# How substitutions change an antibody's fit to a Vibrio protein

The starting design is an antibody Fv, a pair of heavy and light variable domains, directed at a gamma-glutamylcyclotransferase family protein from Vibrio.

Target sequence: MHLVFVYGTLRQGESHHDYLNGSKLLGYFETPPSYALHDLGPYPGLIAGQQSIKGEVYQVDEKTLIKLDVLEDVPVEYRRETIDTPYGLAWIYIYQDTSGLTNLIESGDWCQRI

Starting design: VH: QVQLQESGPGLVKPSETLSLTCTVSGFSVTSAQLHWVRQAPGKGLEWLGVITSSGATLYNTPFTSRLTISVDTSKNQFSLKLSSVTAADTAVYYCARTENNAFAHWGQGTLVTVSS VL: EIVLTQSPDFQSVTPKEKVTITCRASQSVYSKLHWYQQKPDQSPKLLIKHISTLESGIPSRFSGSGSGTDFTLTINSLEAEDAATYYCQQSDYTPRTFGQGTKLEIK

This is the structural model for those sequences.
């Protein structure tokens, strides 16, 4: 079993949340101010920065984690790193290409990007 | 420059194992997701499966009992083994690499004929 | 499994004309819909990724549009070299699936 912190299209009410069907939501979490969340159009890119990012922590099985890695085109488009959460050490998907990111989501919340 | 090249026997007997190798250059087999796709003569494209950079695999449902995808990091290659082949497995076999989830890079393809 | 249905299966077309090929998904694939061109005895070639993003080196006469379940590949002012088979492909879910293909021939 793995923990995954999701901040974008995998969140409740978002386009790809059904990847987490059958996975347990452990709770909500806002990161330390160590990231920058950019709007790429159909999905976000998360890089290093100065924002706190709102998200959700799920407990997922190995098969689900493999499917998430395939969805995120790891390691070419995203990479997995770890982050401490109140629920334990969780995976977080970090966007690889830091060039040309110009559309910052100032709220730090993909669900309030407008 | 990213390149992929399939190799292996062009003729395989029924009930035997089809075995192909994809040699890659311009990147490491551990730095991308790597796929096999096939095309029967005069037919469309069929996705077979993927191996992730960590060595985990996902296979298309009809192939889960017969297909093995593996990687050889020392040779910068990944391979396909399909057991118990029949004439229905006659196809051109492609290896491919994704960028942004799309198949941006393809090998040239190799025809494998299953015949007695 | 997500089924992609292309229309038409075959079309005979005149150079300089506008050509439209459709792809319908059995459920939403969101933005994860891509288009490939395949000429006889060649590997597929990526034309358009994520509905409408033209791949580098692809002529601007090719364009893509659509959303959710309904997608369109358009060739404005067809050229003779555009005679090929065209495939849509979804990467939203495993297994990845392709449409059955649309063959374009030049009159």
């Amino acid at each position: 079993m793995h923990l995954v912190f999701v901040y974008g299209t995998l969140r409740q009410g978002e386009s790809h949340h059904d990847y987490l069907n059958g996975s347990k939501l452990l709770g909500y979490f806002e990161t330390p101010p160590s990231y920058a969340l950019h709007d790429l159009g159909p999905y976000p890119g998360l890089i290093a920065g100065q924002q706190s990012i709102k998200g959700e922590v799920y407990q997922v099985d190995e098969k689900t984690l493999i499917k998430l890695d395939v969805l995120e085109d790891v390691p070419v488009e995203y990479r997995r790193e770890t982050i401490d959460t109140p629920y334990g050490l969780a995976w977080i998907y970090i966007y690889q290409d830091t060039s040309g990111l110009t559309n910052l989501i100032e709220s730090g919340d993909w669900c309030q990007r407008i | 420059q990213v390149q992929l090249q399939e190799s292996g026997p062009g003729l395989v007997k029924p009930s035997e194992t089809l075995s192909l190798t994809c040699t890659v250059s311009g990147f490491s087999v551990t730095s991308a997701q790597l796929h096999w796709v096939r095309q029967a003569p005069g037919k469309g494209l069929e996705w077979l499966g993927v191996i992730t950079s960590s060595g985990a695999t996902l296979y298309n449902t009809p192939f889960t009992s017969r297909l093995t995808i593996s990687v050889d990091t020392s040779k910068n290659q990944f391979s396909l083994k399909l057991s118990s082949v029949t004439a229905a497995d006659t196809a051109v076999y492609y290896c491919a690499r994704t960028e942004n989830n799309a198949f941006a890079h393809w090998g040239q393809g190799t025809l494998v004929t299953v015949s007695s | 499994e997500i089924v992609l249905t292309q229309s038409p299966d075959f079309q005979s077309v005149t150079p300089k004309e506008k050509v439209t090929i459709t792809c319908r998904a059995s459920q939403s694939v969101y933005s994860k819909l891509h288009w490939y061109q395949q000429k006889p005895d060649q590997s597929p070639k990526l034309l358009i990724k994520h509905i409408s993003t033209l791949e580098s080196g692809i002529p601007s006469r090719f364009s893509g549009s659509g959303s959710g379940t309904d997608f369109t590949l358009t060739i404005n002012s067809l050229e003779a070299e555009d005679a090929a088979t065209y495939y849509c492909q979804q990467s939203d879910y495993t297994p990845r699936t392709f449409g059955q293909g649309t063959k374009l021939e030049i009159k």

All structures and effects here come from computer prediction, and none has experimental confirmation. Numbering runs sequentially along each chain instead of following an antibody scheme.

The heavy chain sits over a target helix carrying I66, V70 and L71, and the acidic loop that follows. Heavy Q33 hydrogen-bonds to the target backbone at D69 and V74, while heavy T98 and the backbones of heavy N100 and N101 bond to target D73. Light Y30, D92 and Y93 cover a second patch around target S15, H16 and Y19. Each mutant is built from, and compared with, the best design so far: the incumbent.

1. Substitution set heavy N101L + light S31N is predicted to underperform the incumbent by a wide margin. Leucine keeps the backbone bond to target D73 and rests against L71 and D73, but it lacks the amide that bonds to the L71 backbone. Light residue 31 touches target P42 either way. The lost bond is the likelier culprit, though the two substitutions are not separated.

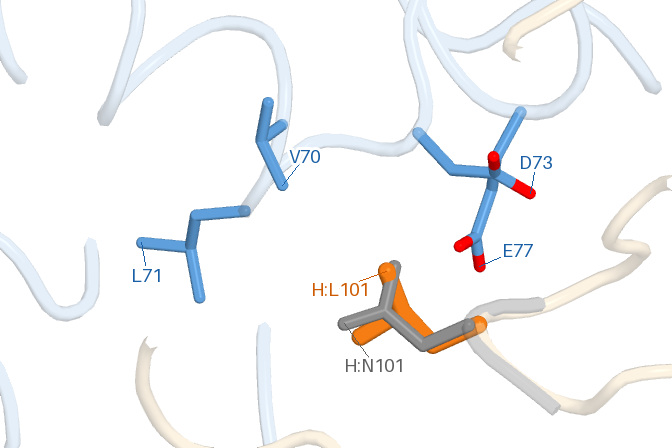
Heavy N101L is shown by target V70, L71, D73 and E77, with the old side chain gray, the new one orange and the target residues blue. Only one of the repeated predictions is pictured each time, with dashes for its possible hydrogen bonds; some don't hold up in repeat predictions, and the text doesn't count them.

2. Flagging heavy Q33H: probably far looser than the incumbent, as modelled. Glutamine reaches the target backbone at D69 and V74 while lying against V70 and D73. With histidine, the complex cannot be placed reliably, so its contacts are unknown. A rigid ring may fit poorly where a flexible chain can thread through.

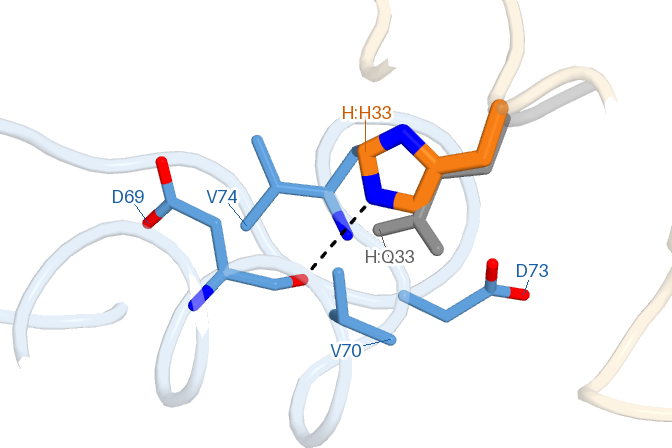
Heavy Q33H is shown with target D69, V70, D73 and V74.

3. The sequence containing heavy Q33V + light Y30S is predicted to bind more loosely. Valine touches target D73 but gives up V70 and glutamine's hydrogen bonds. Serine bonds to target S15 without covering S15 and H16 as tyrosine does. New contacts elsewhere, including heavy V50 against target V70, apparently fail to compensate. Either smaller side chain could be responsible.

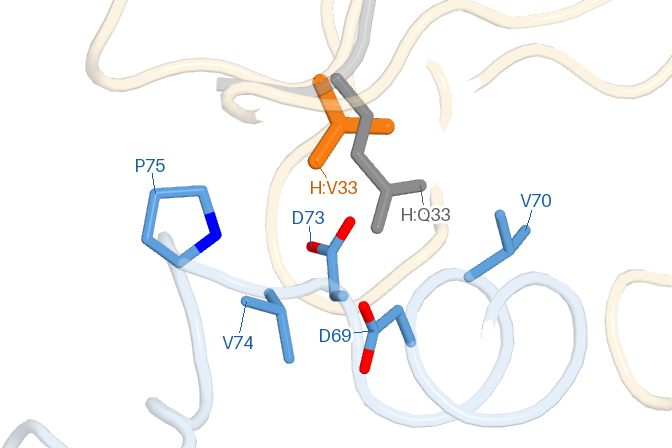
Heavy Q33V appears beside target D69, V70, D73, V74 and P75.

4. Substitution light Y30H outperforms the incumbent in prediction and is carried forward. Histidine loses the hydrogen bond to the target S15 backbone but still lies against S15 and H16, and heavy N101 gains a bond to the target V70 backbone. Perhaps the smaller ring preserves coverage while letting the Fv settle differently.

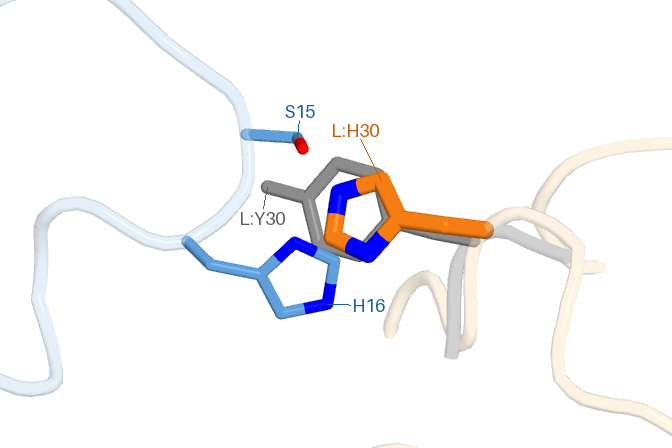
Light Y30H is shown with target S15 and H16.

5. Flagging heavy V50Y: expected to be far looser than the incumbent. Valine only grazes target V70, and the tyrosine mutant yields no trustworthy arrangement of the complex. A faint contact need not mean spare room, and the large ring plausibly crowds the helix or neighboring antibody residues.

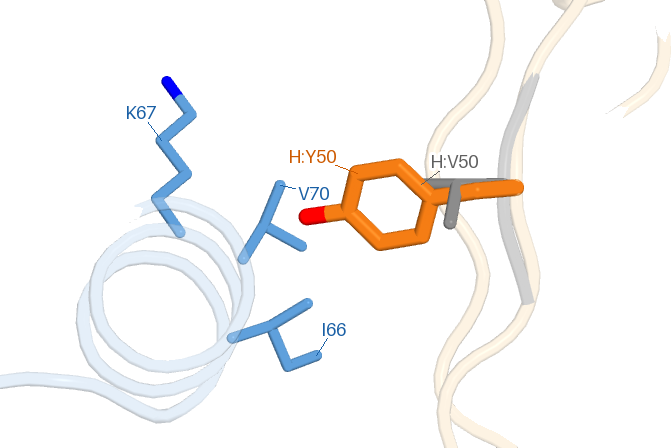
Heavy V50Y is laid onto the earlier design's pose, near target I66, K67 and V70.

6. The sequence containing heavy T98V + light Y93L is computed to bind much more loosely. Valine has roughly threonine's shape but no hydroxyl to bond with target D73. Leucine stays against target Y19 but drops tyrosine's hydrogen bond and packing with D18. Heavy N100 also loses its packing against target E77, and heavy N101 its bond to V70. Both substitutions remove polar contacts, so neither can take the blame alone.

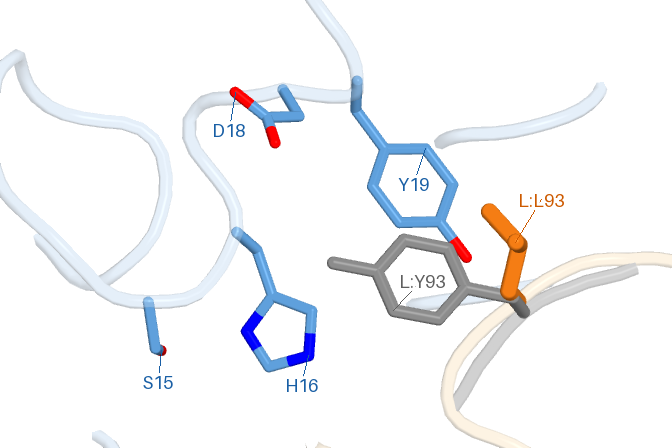
Light Y93L appears with target S15, H16, D18 and Y19.

7. Substitution heavy T98Y falls far below the incumbent in predicted standing. Tyrosine leans against target D73 without hydrogen-bonding to it, and the same heavy N100 and N101 contacts disappear. Its hydroxyl lies much farther from the backbone than threonine's, which suggests that this carboxylate needs a compact, precisely placed donor.

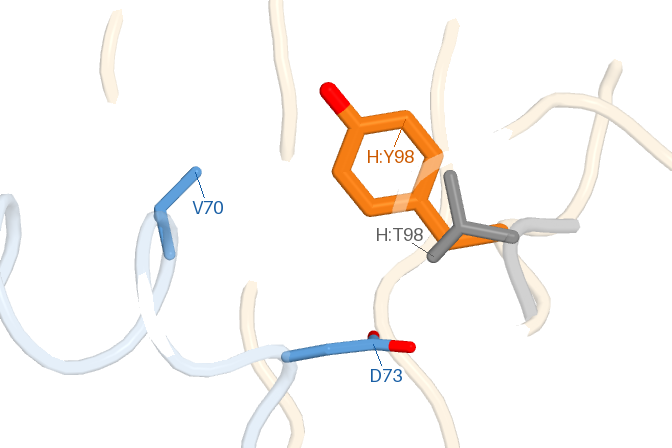
Heavy T98Y is shown with target V70 and D73.

8. Flagging heavy S31G: probably indistinguishable from the incumbent in modelled binding. Serine and glycine both merely brush target P75 and V76, so the side chain seems to contribute little. Serine stays.

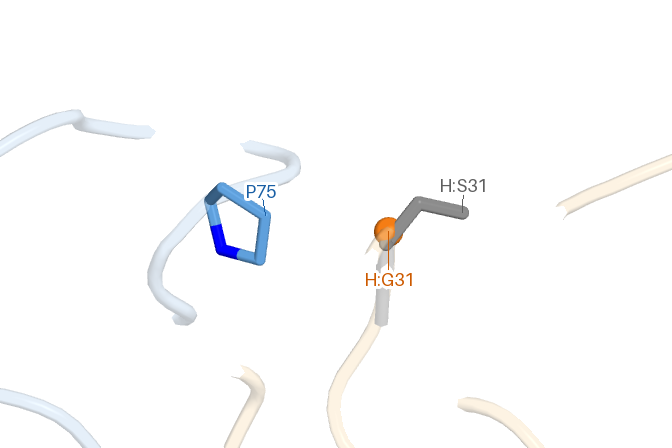
Heavy S31G appears beside target P75.

9. The sequence containing heavy N100Y is predicted to bind more tightly and becomes the incumbent. Both residues bond to target D73 through their backbone and rest against E77, while heavy N101 loses its bond to the target V70 backbone. Tyrosine's broad face may cover E77 better, but the contacts alone do not explain the gain.

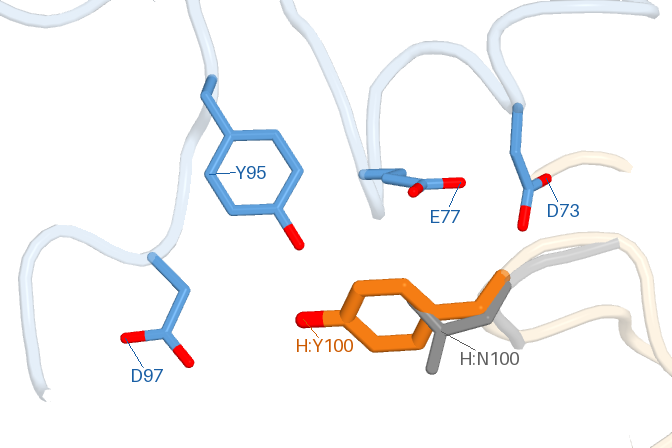
Heavy N100Y is shown among target D73, E77, Y95 and D97.

10. Substitution heavy Q33L roughly matches the incumbent in prediction. Leucine gives up the bonds to the target backbone at D69 and V74 but remains against V70 and D73. Buried polar groups pay a price for leaving water, so a well-fitting nonpolar chain may break even without those bonds. Glutamine is retained.

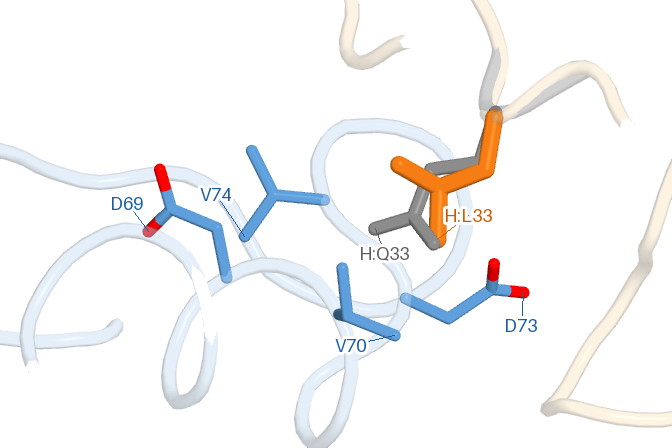
Heavy Q33L appears with target D69, V70, D73 and V74.

11. Flagging heavy Q33F + light H30A: predicted to be far looser than the incumbent. The original residues contact the target around V70 and D73 and at S15 and H16, respectively, but the mutant's placement is too uncertain to read. Phenylalanine echoes the trouble with histidine at heavy 33, although removing the light-chain ring could also matter.

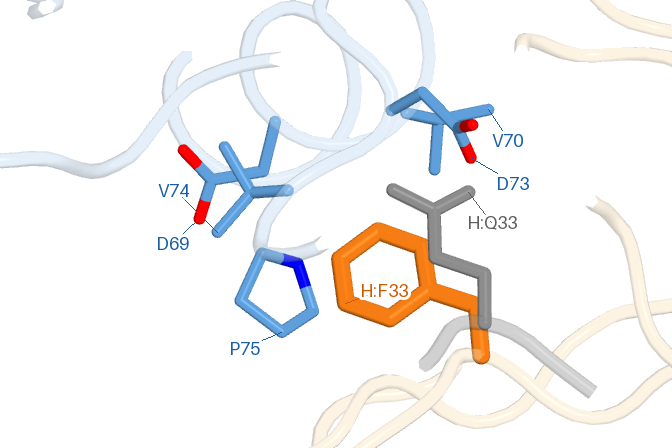
Heavy Q33F is shown with target D69, V70, D73, V74 and P75.

12. The sequence containing heavy A56G + light R96Y is expected to bind more tightly, and both substitutions are carried forward. Glycine largely lets go of target I66, while tyrosine settles against target V70, which arginine scarcely reaches. Heavy N101 shifts its bond from the target backbone at L71 to V70, and light H50 now meets target Y43. An aromatic face should suit nonpolar V70 better than a charged group, but glycine may also help the loop adjust, so the credit belongs to the pair.

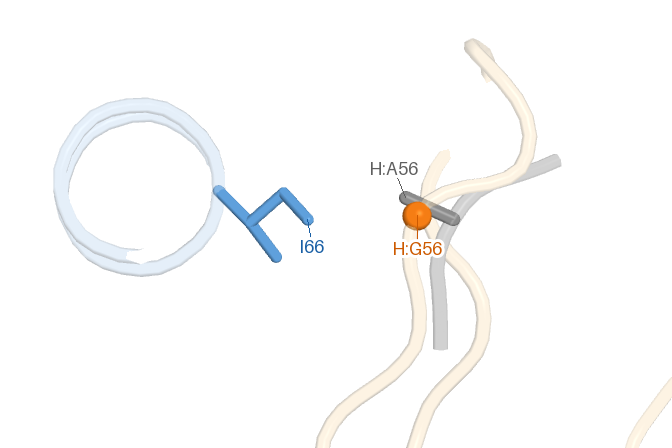
Heavy A56G appears beside target I66.

13. Substitution heavy L58I stands about level with the incumbent in computed binding. Isoleucine keeps contact with target I66, K67 and V70 and loses K63. Either isomer appears to cover enough of the helix, and leucine stays.

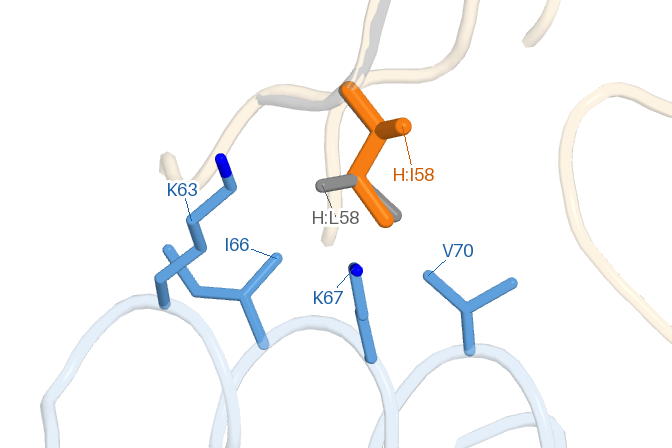
Heavy L58I is shown with target K63, I66, K67 and V70.

14. Flagging heavy S53N: probably indistinguishable from the incumbent, by prediction. Asparagine adds target V74 to serine's contact with P75, but heavy E99 slips off target V76 and light H50 off target Y43. The gain and losses may cancel, and serine is kept.

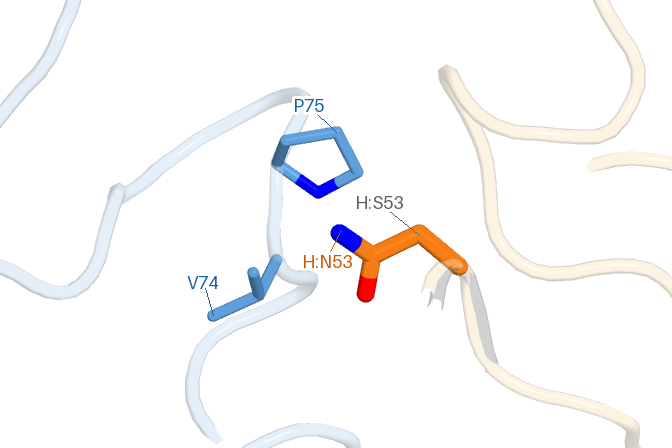
Heavy S53N appears with target V74 and P75.

15. The sequence containing heavy Q33I is predicted to bind about as tightly as the incumbent. Isoleucine forgoes glutamine's hydrogen bonds and nestles against target V70, D73 and V74, while heavy L58 loses target V70 and light H50 loses target Y43. As with leucine, nonpolar packing seems an adequate trade. The incumbent stands.

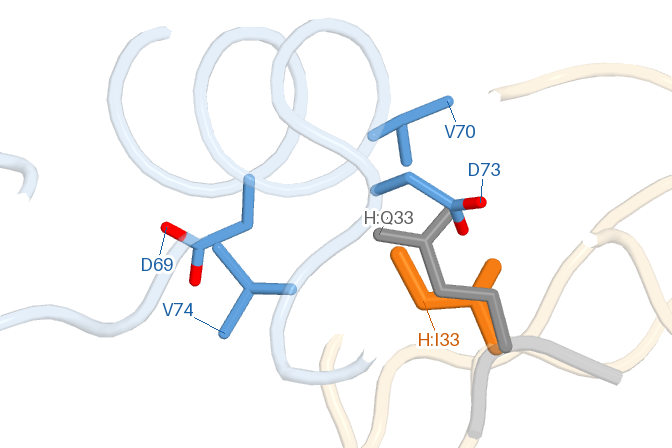
Heavy Q33I is shown with target D69, V70, D73 and V74.

The best design overall is mutant 12, which carries heavy A56G + heavy N100Y + light Y30H + light R96Y. Its predicted binding is far better than the starting design's, and its interface is modelled with confidence.

Final design: VH: QVQLQESGPGLVKPSETLSLTCTVSGFSVTSAQLHWVRQAPGKGLEWLGVITSSGGTLYNTPFTSRLTISVDTSKNQFSLKLSSVTAADTAVYYCARTEYNAFAHWGQGTLVTVSS VL: EIVLTQSPDFQSVTPKEKVTITCRASQSVHSKLHWYQQKPDQSPKLLIKHISTLESGIPSRFSGSGSGTDFTLTINSLEAEDAATYYCQQSDYTPYTFGQGTKLEIK

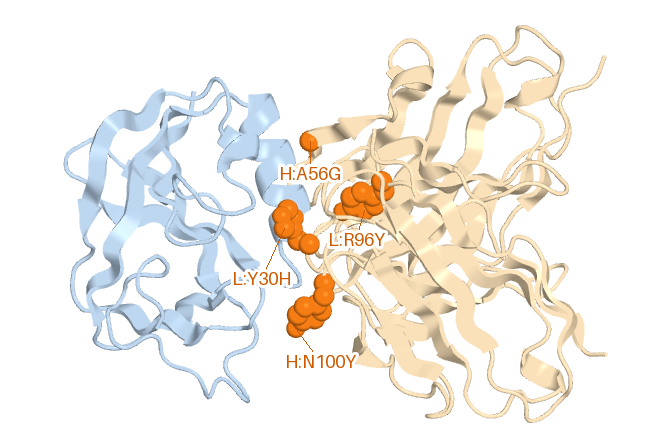
The whole final complex shows the target in pale blue and the binder in pale orange, with side chains that differ from the start as orange spheres.

The predictions favor a binder that surrounds target D73 with hydrogen bonds, from a compact threonine at heavy 98 and the backbones of heavy 100 and 101. They prefer tyrosine to asparagine at heavy 100, beside target E77, and probably an amide at heavy 101 to reach the helix backbone.

Around target V70, they favor close packing: leucine or isoleucine at heavy 58, and glutamine, leucine or isoleucine at heavy 33. Light Y96 is favored together with heavy G56. At the second patch, histidine does better than tyrosine at light 30, against target S15 and H16, and the best design keeps light D92 and Y93 bonded to target H16, D18 and Y19.

The predictions argue against rings at heavy 33 and against tyrosine at heavy 50 or 98. With less certainty, since the evidence comes from paired substitutions, they also discourage shrinking light 30 to serine or alanine and stripping the polar groups from heavy 98, heavy 101 or light 93.